# Side-chain changes in a minibinder against a Blautia GntR family regulator

The target was a GntR family transcriptional regulator from Blautia.

Target sequence: MIILDYQDRRPIYEQVTEKFRILIYQGVLPPGERLPSVRQMAMELSINPNTIQRAYMTLEQEGLIYPVKGKGNFVADTSSIQKKSRQDYCREFQGLVRKGRKLGISEKTLTDLVKKEFEEEKND

Starting binder sequence: MRRRRRRRRRREMEEMLEALARLVRRYREERERGNSRRRREKYIILILNLWLELDAFDDDSDDVVDIILRRLQ

The predicted pose of the binder on its target:
Amino acid sequence: MIILDYQDRRPIYEQVTEKFRILIYQGVLPPGERLPSVRQMAMELSINPNTIQRAYMTLEQEGLIYPVKGKGNFVADTSSIQKKSRQDYCREFQGLVRKGRKLGISEKTLTDLVKKEFEEEKND
Amino acid sequence: MRRRRRRRRRREMEEMLEALARLVRRYREERERGNSRRRREKYIILILNLWLELDAFDDDSDDVVDIILRRLQ
Repeated sequence: MIILDYQDRRPIYEQVTEKFRILIYQGVLPPGERLPSVRQMAMELSINPNTIQRAYMTLEQEGLIYPVKGKGNFVADTSSIQKKSRQDYCREFQGLVRKGRKLGISEKTLTDLVKKEFEEEKND
Repeated sequence: MRRRRRRRRRREMEEMLEALARLVRRYREERERGNSRRRREKYIILILNLWLELDAFDDDSDDVVDIILRRLQ
């Protein structure tokens, strides 16, 4: 038997949390979709219910799901979270542009860098 | 032997990725048809189960997200 080098040692709750985060962020699970109950997830995955509950609590803390008493956990509207992240990014980028100006970096150089990155991206 | 094992492991990983993409596609179809929450939740569970299995099988297959999303497009 050969030992595999790639074993993911992250706690299982982190793995479950990340997979749900990805599904929600990418829009596979849309706002208003109900997640499977903690009990059902635990039973089907053969994972301790406390582990699933911890994953769901983490998603709730991040604003990705919300509980409804007696009904379960539902995917939240993440549009405001995404909007804030974009605003924070733009603010940080403006700071970098100001630092670049102090270093004598021209507007043309900065715009050419941006254009180059968008040219390498495959558009629909 | 090492090349044979790597080729077999790669084929198994590709089969699991195809199965995962198929589950996500079927989930989307159930949602579009307005089918019951219980049916959609079952697919969510299957997706998570297979994805966790895929991670345990090959953690260095790190672009699972890109592969899933590309095969769904």

All structures and outcomes were computed rather than measured, with each effect inferred by comparing predicted interfaces.

## The surroundings of target E33

Round 1 changed the binder from R to K at position 9, Y to W at position 27 and L to F at position 52. With these changes, predicted binding came out weaker than for the running best, the starting design. In the binder's first helix, W27 reached target P30 but lacked the tyrosine's hydrogen bond to target E33. In its second helix, F52 added contacts with target Q15 and I47, while position 9 had no stable partner. The lost hydrogen bond may have outweighed the extra aromatic surface.

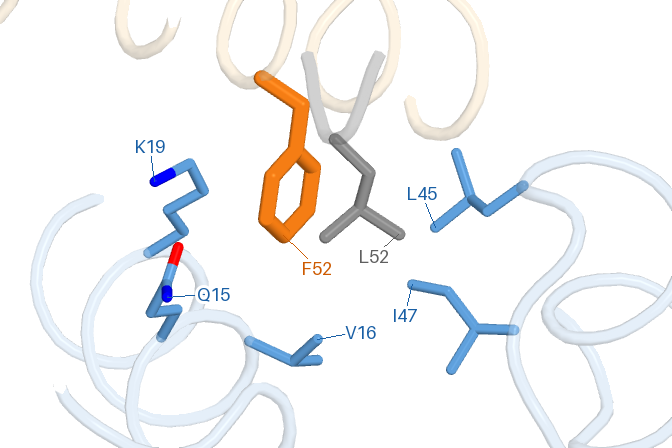
L to F at position 52, with the old side chain in gray, the new one in orange and target Q15, V16, K19, L45 and I47 in blue. Dashes in these pictures mark polar contacts in a single prediction; the text follows the consensus of the predictions, so the two can differ.

Round 2 introduced R to Y at position 9, R to Q at position 40 and V to E at position 65. This variant was predicted to bind the target worse. Binder Q40, in the second helix, gave up the salt bridge to target E33. Binder E65, in the third, still lay against target I22 but brought a negative charge near target E18. Either electrostatic penalty could have contributed.

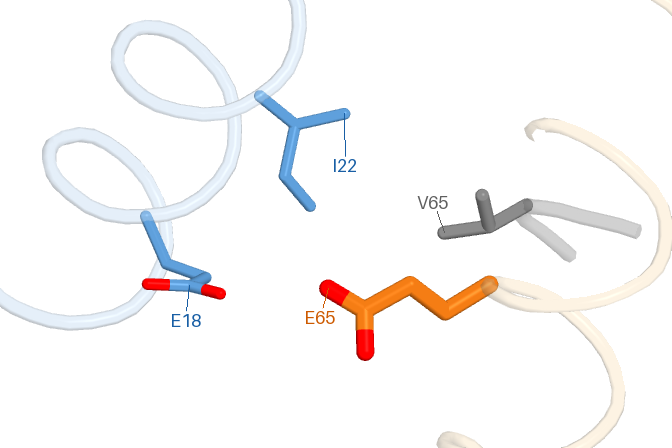
V to E at position 65, beside target E18 and I22.

Round 3 combined Y to V at position 27, K to H at position 42 and I to E at position 44. Their predicted effect was to weaken binding greatly, and the binder could not be placed reliably. Binder I44 had rested on target F20, L29 and P36, a nonpolar patch where a carboxylate would probably be costly to bury. Valine also lacked the hydroxyl with which binder Y27 could bond to target E33. Binder K42 had held no lasting contact.

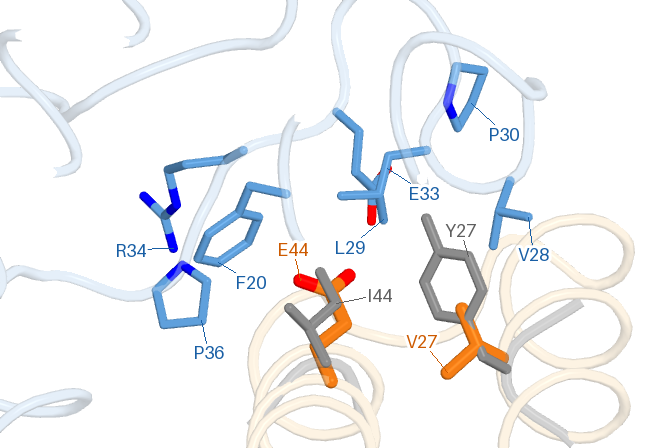
I to E at position 44 and Y to V at position 27, overlaid on the earlier pose near target F20, V28, L29, E33 and P36.

Round 4 tested R to E at position 40, I to V at position 45 and D to N at position 58. In terms of predicted binding, this was a step backward from the running best. Binder E40 turned the attraction to target E33 into a meeting of like charges, the likeliest cause. The shorter binder V45 lost touch with target Q40 but kept its other neighbours, and position 58, in a binder loop, engaged nothing consistently.

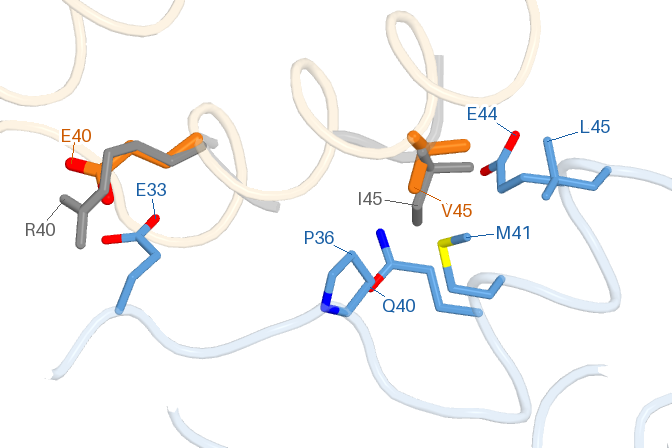
I to V at position 45 and R to E at position 40, with target E33, P36, Q40, M41 and E44.

Round 5 brought R to V at position 31, N to K at position 49 and A to Q at position 56. Predicted binding improved, and all three changes passed into the new running best. The contacts offered little explanation. Binder V31 only grazed target P30, on which the arginine had rested; binder K49 lay against target L45 as the asparagine had; and binder Q56 scarcely reached target Q7. Elsewhere, binder L72 gained contact with target Q26.

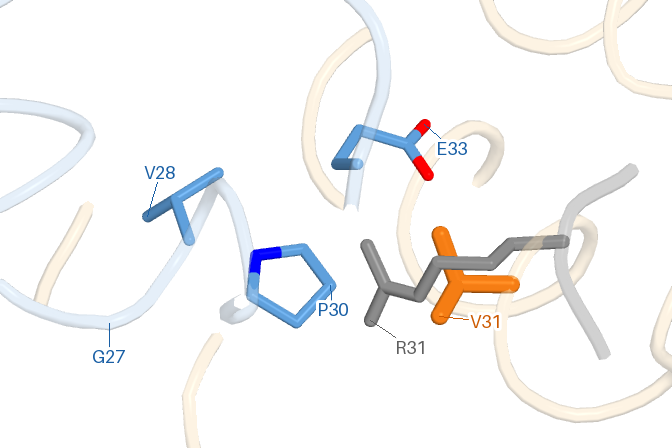
R to V at position 31, near target G27, V28, P30 and E33.

## Along the binder's second and third helices

Round 6 changed I to N at position 45, D to N at position 55 and L to I at position 72. With these, computed binding came out weaker than for the running best. Binder N45 retained only target P36 and E44 as neighbours, and binder I72 withdrew from target Q26 and largely from V28. Binder N55 exchanged a salt bridge with target K19 for a hydrogen bond to target Q15. The cost may have been spread over these losses.

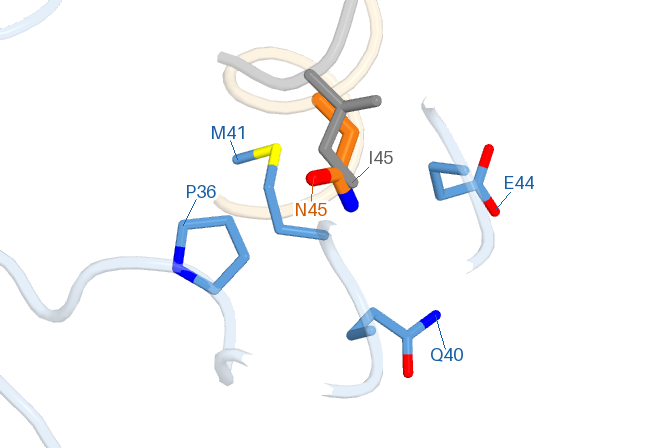
I to N at position 45, facing target P36, Q40, M41 and E44.

Round 7 introduced R to M at position 2, D to N at position 59 and L to W at position 69. The variant was predicted to bind about as well and was not retained. Binder positions 2 and 59 had no regular partners, and W69 leaned on target Q26 just as the leucine had. The larger ring apparently found nothing further to cover.

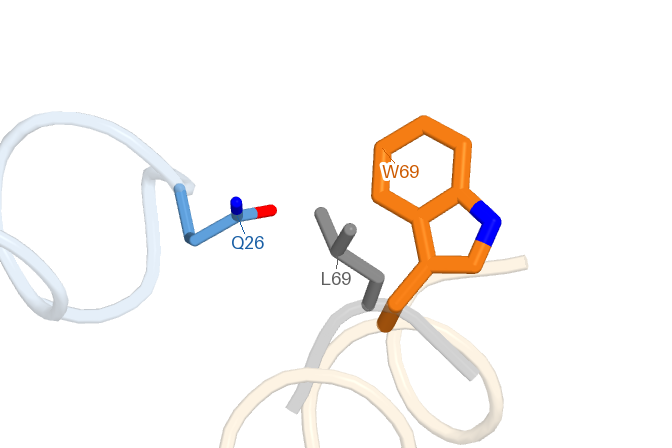
L to W at position 69, next to target Q26.

Round 8 combined R to Y at position 6, I to V at position 47 and D to F at position 55. Their modelled effect was to weaken binding. Binder positions 6 and 47 had little or no contact before or after. Binder F55 settled against target R10 and Q15 in place of the salt bridge to K19, while binder L52 lost target K19 and binder L72 lost target Q26 and V28. Accommodating the ring may therefore have disturbed packing beyond its own site.

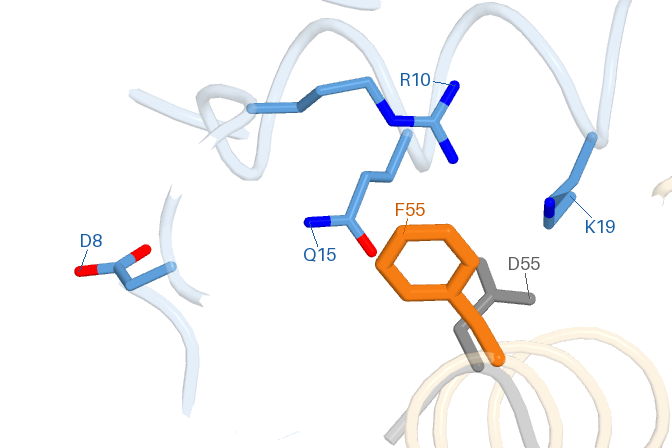
D to F at position 55, among target D8, R10, Q15 and K19.

Round 9 tested R to G at position 40, E to L at position 41 and D to Y at position 55. For predicted binding this was a large step backward, and no dependable arrangement of the complex emerged. The replaced residues had formed salt bridges with target E33, R34 and K19, respectively. Removing them together probably cost too much charge pairing, and the flexible glycine may also have loosened the second helix.

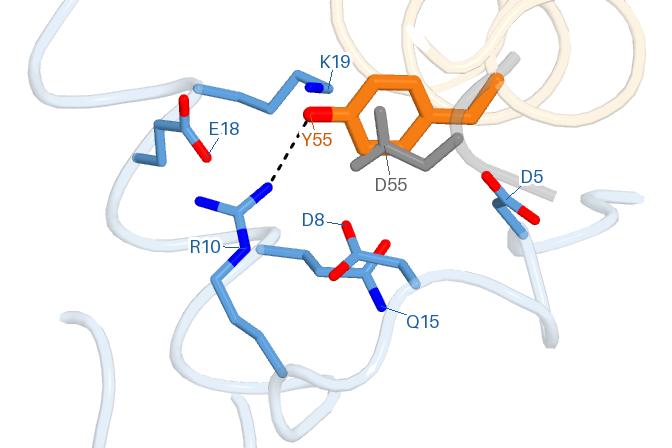
D to Y at position 55, with target D8, R10, Q15 and K19.

Round 10 brought I to V at position 45, I to Y at position 68 and L to N at position 72. Predicted binding held, and the running best stayed unchanged. Binder V45 preserved the contacts with target P36, Q40, M41 and E44, which supported charge reversal as the main liability in round 4. Binder Y68 and N72 made no lasting contact, although new salt bridges from binder D55 and D62 to target R10 may have compensated.

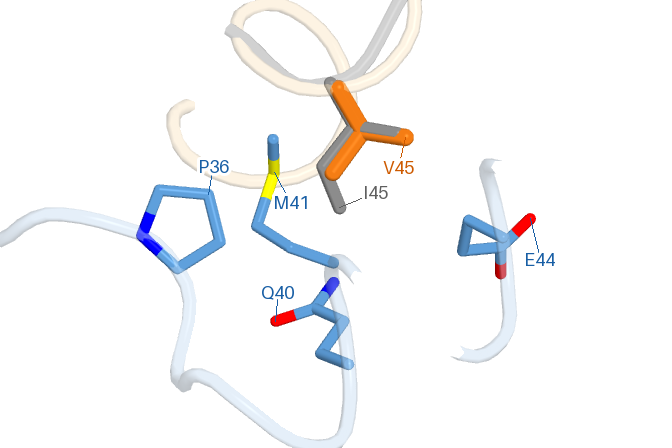
I to V at position 45, beside target P36, Q40, M41 and E44.

## The target loop around R34 and its neighbours

Round 11 changed R to T at position 37, E to D at position 41 and I to E at position 44. With this set, predicted binding came out weaker than for the running best. Binder T37 drew away from target R34, while binder D41 kept the salt bridge to that arginine but lost target L35. Binder E44 no longer touched target F20 and sat near the like charge of target E33. As in round 3, an acid seemed poorly suited to this largely nonpolar site.

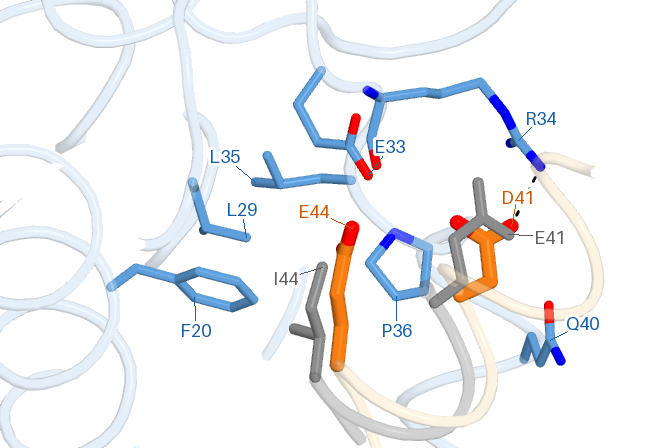
I to E at position 44 and E to D at position 41, with target F20, L29, E33, R34, L35 and P36.

Round 12 introduced R to W at position 28, R to F at position 40 and L to H at position 48. The variant was predicted to bind far worse, and its placement was uncertain. Binder L48 had nestled among target K19, F20 and M41, where a polar ring would plausibly fit badly. Binder F40 could not replace the salt bridge to target E33, whereas binder R28 had no stable contact to lose.

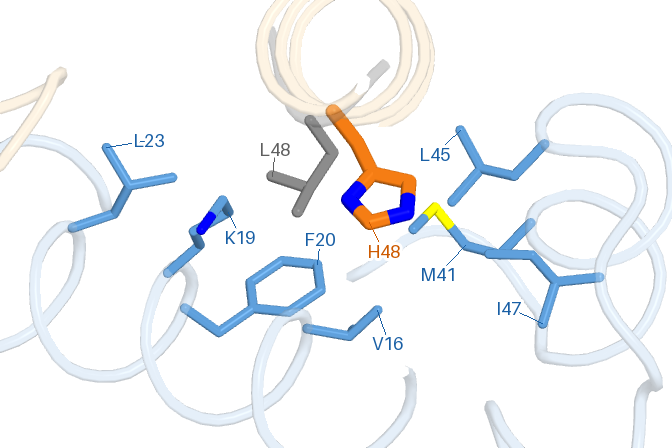
L to H at position 48, superimposed on the earlier pose among target V16, K19, F20, L23 and M41.

Round 13 combined R to S at position 28, E to W at position 41 and F to Q at position 57. Their computed effect was to weaken binding. Binder W41 surrendered the salt bridge to target R34 but spread across target F20, L29, L35, P36 and M41, with hydrogen bonds to E33 and the R34 backbone. The binder shifted, and its Y27 lost both the contact with target L29 and the hydrogen bond to target E33. Since positions 28 and 57 were peripheral, the tryptophan probably gained its contacts at its neighbours' expense.

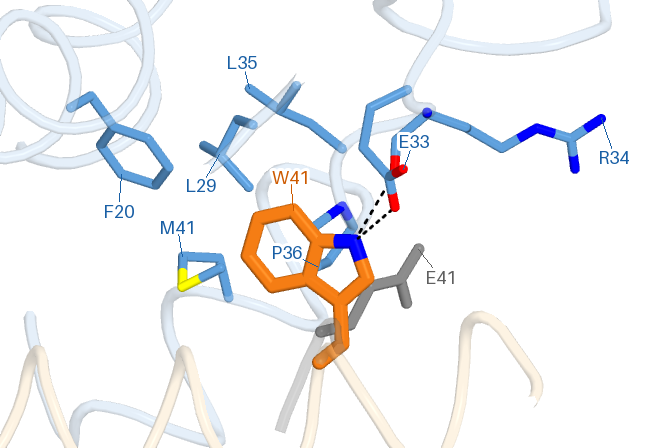
E to W at position 41, with target F20, L29, E33, R34, L35, P36 and M41.

Round 14 tested E to Q at position 41, W to M at position 51 and D to I at position 66. In terms of predicted binding, this was an improvement, and the variant became the running best. Binder Q41 replaced the salt bridge with hydrogen bonds to the backbone of target R34 and L35; unlike a carboxylate, an amide can both donate and accept such bonds. Binder M51 kept the tryptophan's contacts with target K19, I22 and L23. Binder I66 laid a nonpolar side chain against target I22 and Q26, where the aspartate had been unengaged. No single change could be given the credit.

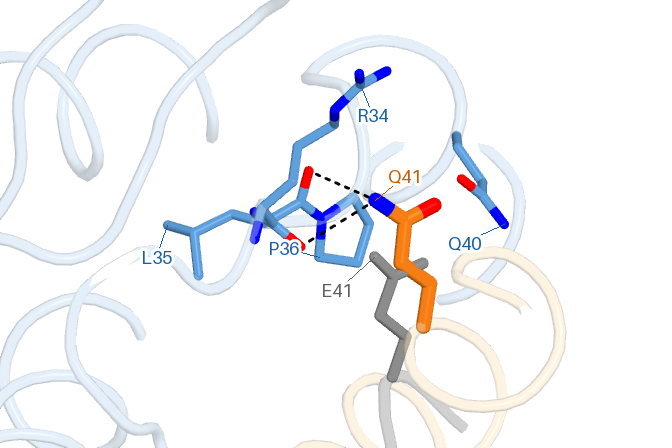
E to Q at position 41, alongside target R34, L35, P36 and Q40.

Round 15 brought R to L at position 40, Q to H at position 41 and L to V at position 48. Modelled binding held, and the changes were not kept. Binder H41 still bonded to the backbone of target R34, and binder V48 stayed on target F20 and M41 while losing K19. Binder L40 forfeited the salt bridge to target E33, suggesting that this pair was dispensable, at least in this combination.

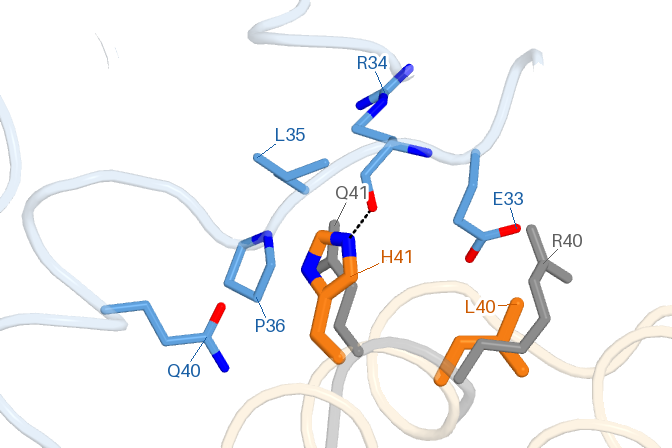
Q to H at position 41 and R to L at position 40, near target E33, R34, L35 and P36.

## The hydrophobic centre and the charges around target K19

Round 16 changed I to T at position 44, L to Q at position 52 and D to K at position 62. With these, predicted binding came out far weaker than for the running best. Binder T44 offered less nonpolar surface to target L29 and P36, and binder Q52 lost most of the leucine's contact with target Q15 and K19. Binder K62 gave up a salt bridge to target K19 and approached the positive target R10, which no longer paired with binder D55. Poorer packing and repulsion probably acted together.

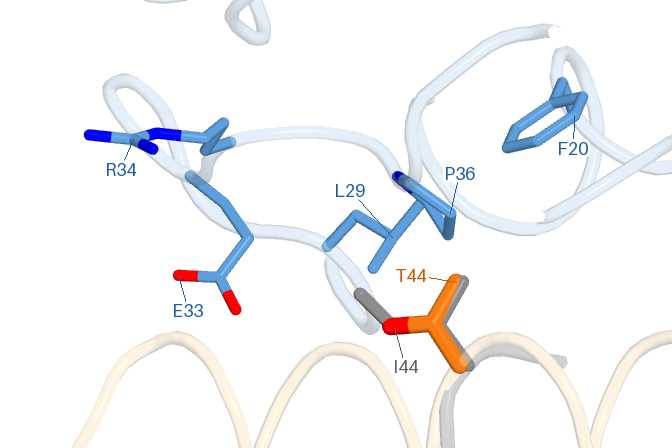
I to T at position 44, among target F20, L29, E33, R34 and P36.

Round 17 introduced V to Y at position 31, Q to D at position 41 and D to A at position 55. The variant was predicted to bind about as well, leaving the running best in place. Binder A55 lost the salt bridges to target R10 and K19, but binder Y31 settled on target P30 and E33, and binder D41 traded backbone hydrogen bonds for a salt bridge with target R34. Either gains and losses cancelled, or the charge at position 55 mattered less than its contacts implied.

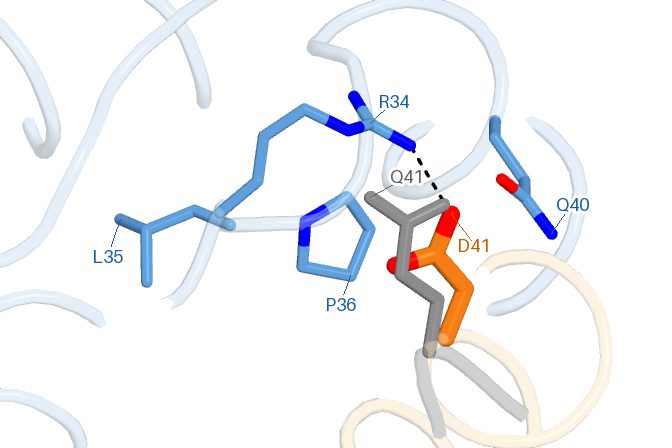
Q to D at position 41, beside target R34, L35, P36 and Q40.

Round 18 combined L to Y at position 48, D to Q at position 62 and Q to D at position 73. Their predicted effect was to weaken binding sharply. Binder Y48 kept the leucine's partners, reached target L45 and bonded to the backbone of target V16, so its contacts alone did not explain the result, though the ring may have crowded the site. Binder Q62 lost the salt bridge to target K19, binder D73 lost a hydrogen bond to the backbone of target Q26, and binder D55 again parted from target R10.

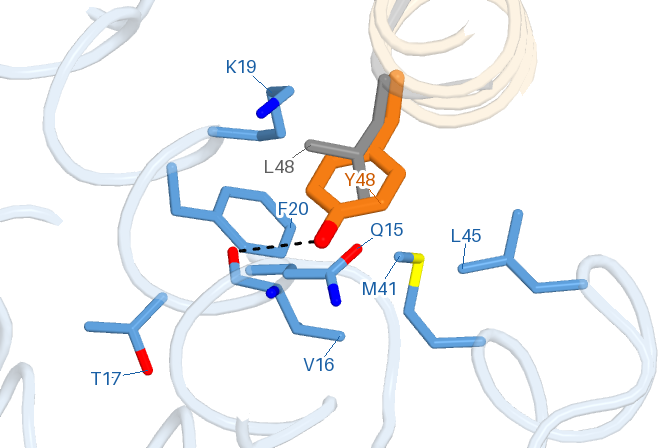
L to Y at position 48, surrounded by target V16, K19, F20, M41 and L45.

Round 19 tested I to Q at position 45, Q to L at position 56 and D to L at position 62. In terms of expected binding, this was a step backward from the running best. Binder Q45 added target M41 to its neighbours, binder L56 reached target Y6, and binder L62 lay along target E18, K19 and I22. These gains apparently failed to offset the loss of the salt bridge from position 62 to target K19, the greater polarity at position 45, or both.

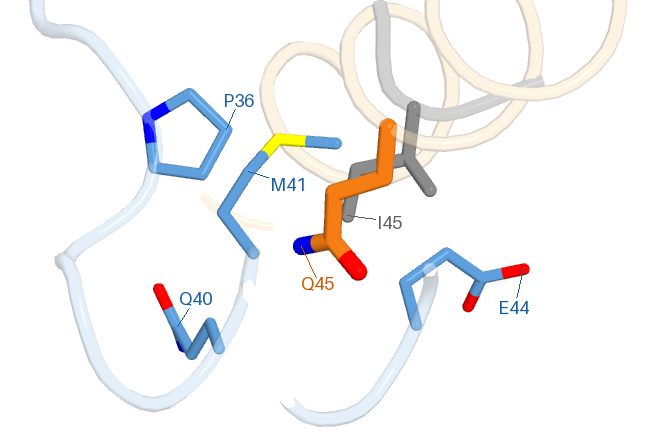
I to Q at position 45, facing target P36, Q40, M41 and E44.

## The interface as a whole

The best design overall came from round 14 and was predicted to bind far better than the start, with a confidently modelled interface. It carried V31, K49 and Q56 from round 5, together with Q41, M51 and I66.

Final binder sequence: MRRRRRRRRRREMEEMLEALARLVRRYREEVERGNSRRRRQKYIILILKLMLELDQFDDDSDDVVIIILRRLQ

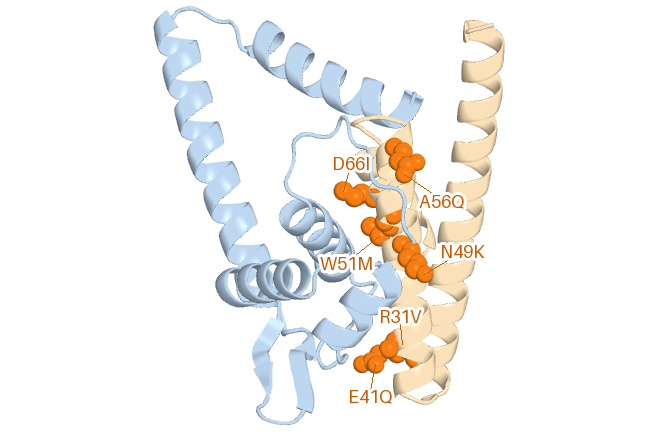
The final complex, with the target in pale blue, the binder in pale orange and the side chains that differ from the start as orange spheres.

Because changes always came in groups, the preferences of individual positions remained inferences. The predictions favoured an interface carried by the binder's second helix, with moderately sized nonpolar side chains: I44 against target L29 and P36, I or V at position 45 against target P36, Q40 and E44, L or V at position 48 against target F20 and M41, and L52 against target Q15 and K19. Binder M51 and, on the third helix, I66 extended this surface over target I22, L23 and Q26.

Around that centre, the predictions favoured binder Y27 for its hydrogen bond to target E33, and a compact polar residue at position 41, such as glutamine, to engage the target loop at R34. They also favoured an acid at binder position 62, opposite target K19. Binder R40 and D55 supplied complementary charges, although each could be given up in one combination without evident cost. The changes to avoid, on this evidence, were polar residues at binder positions 44, 45, 48 and 52, large rings at positions 41, 48, 52 and 55, acids at positions 40 and 65, a positive charge at position 62, and the removal of several salt bridges at once.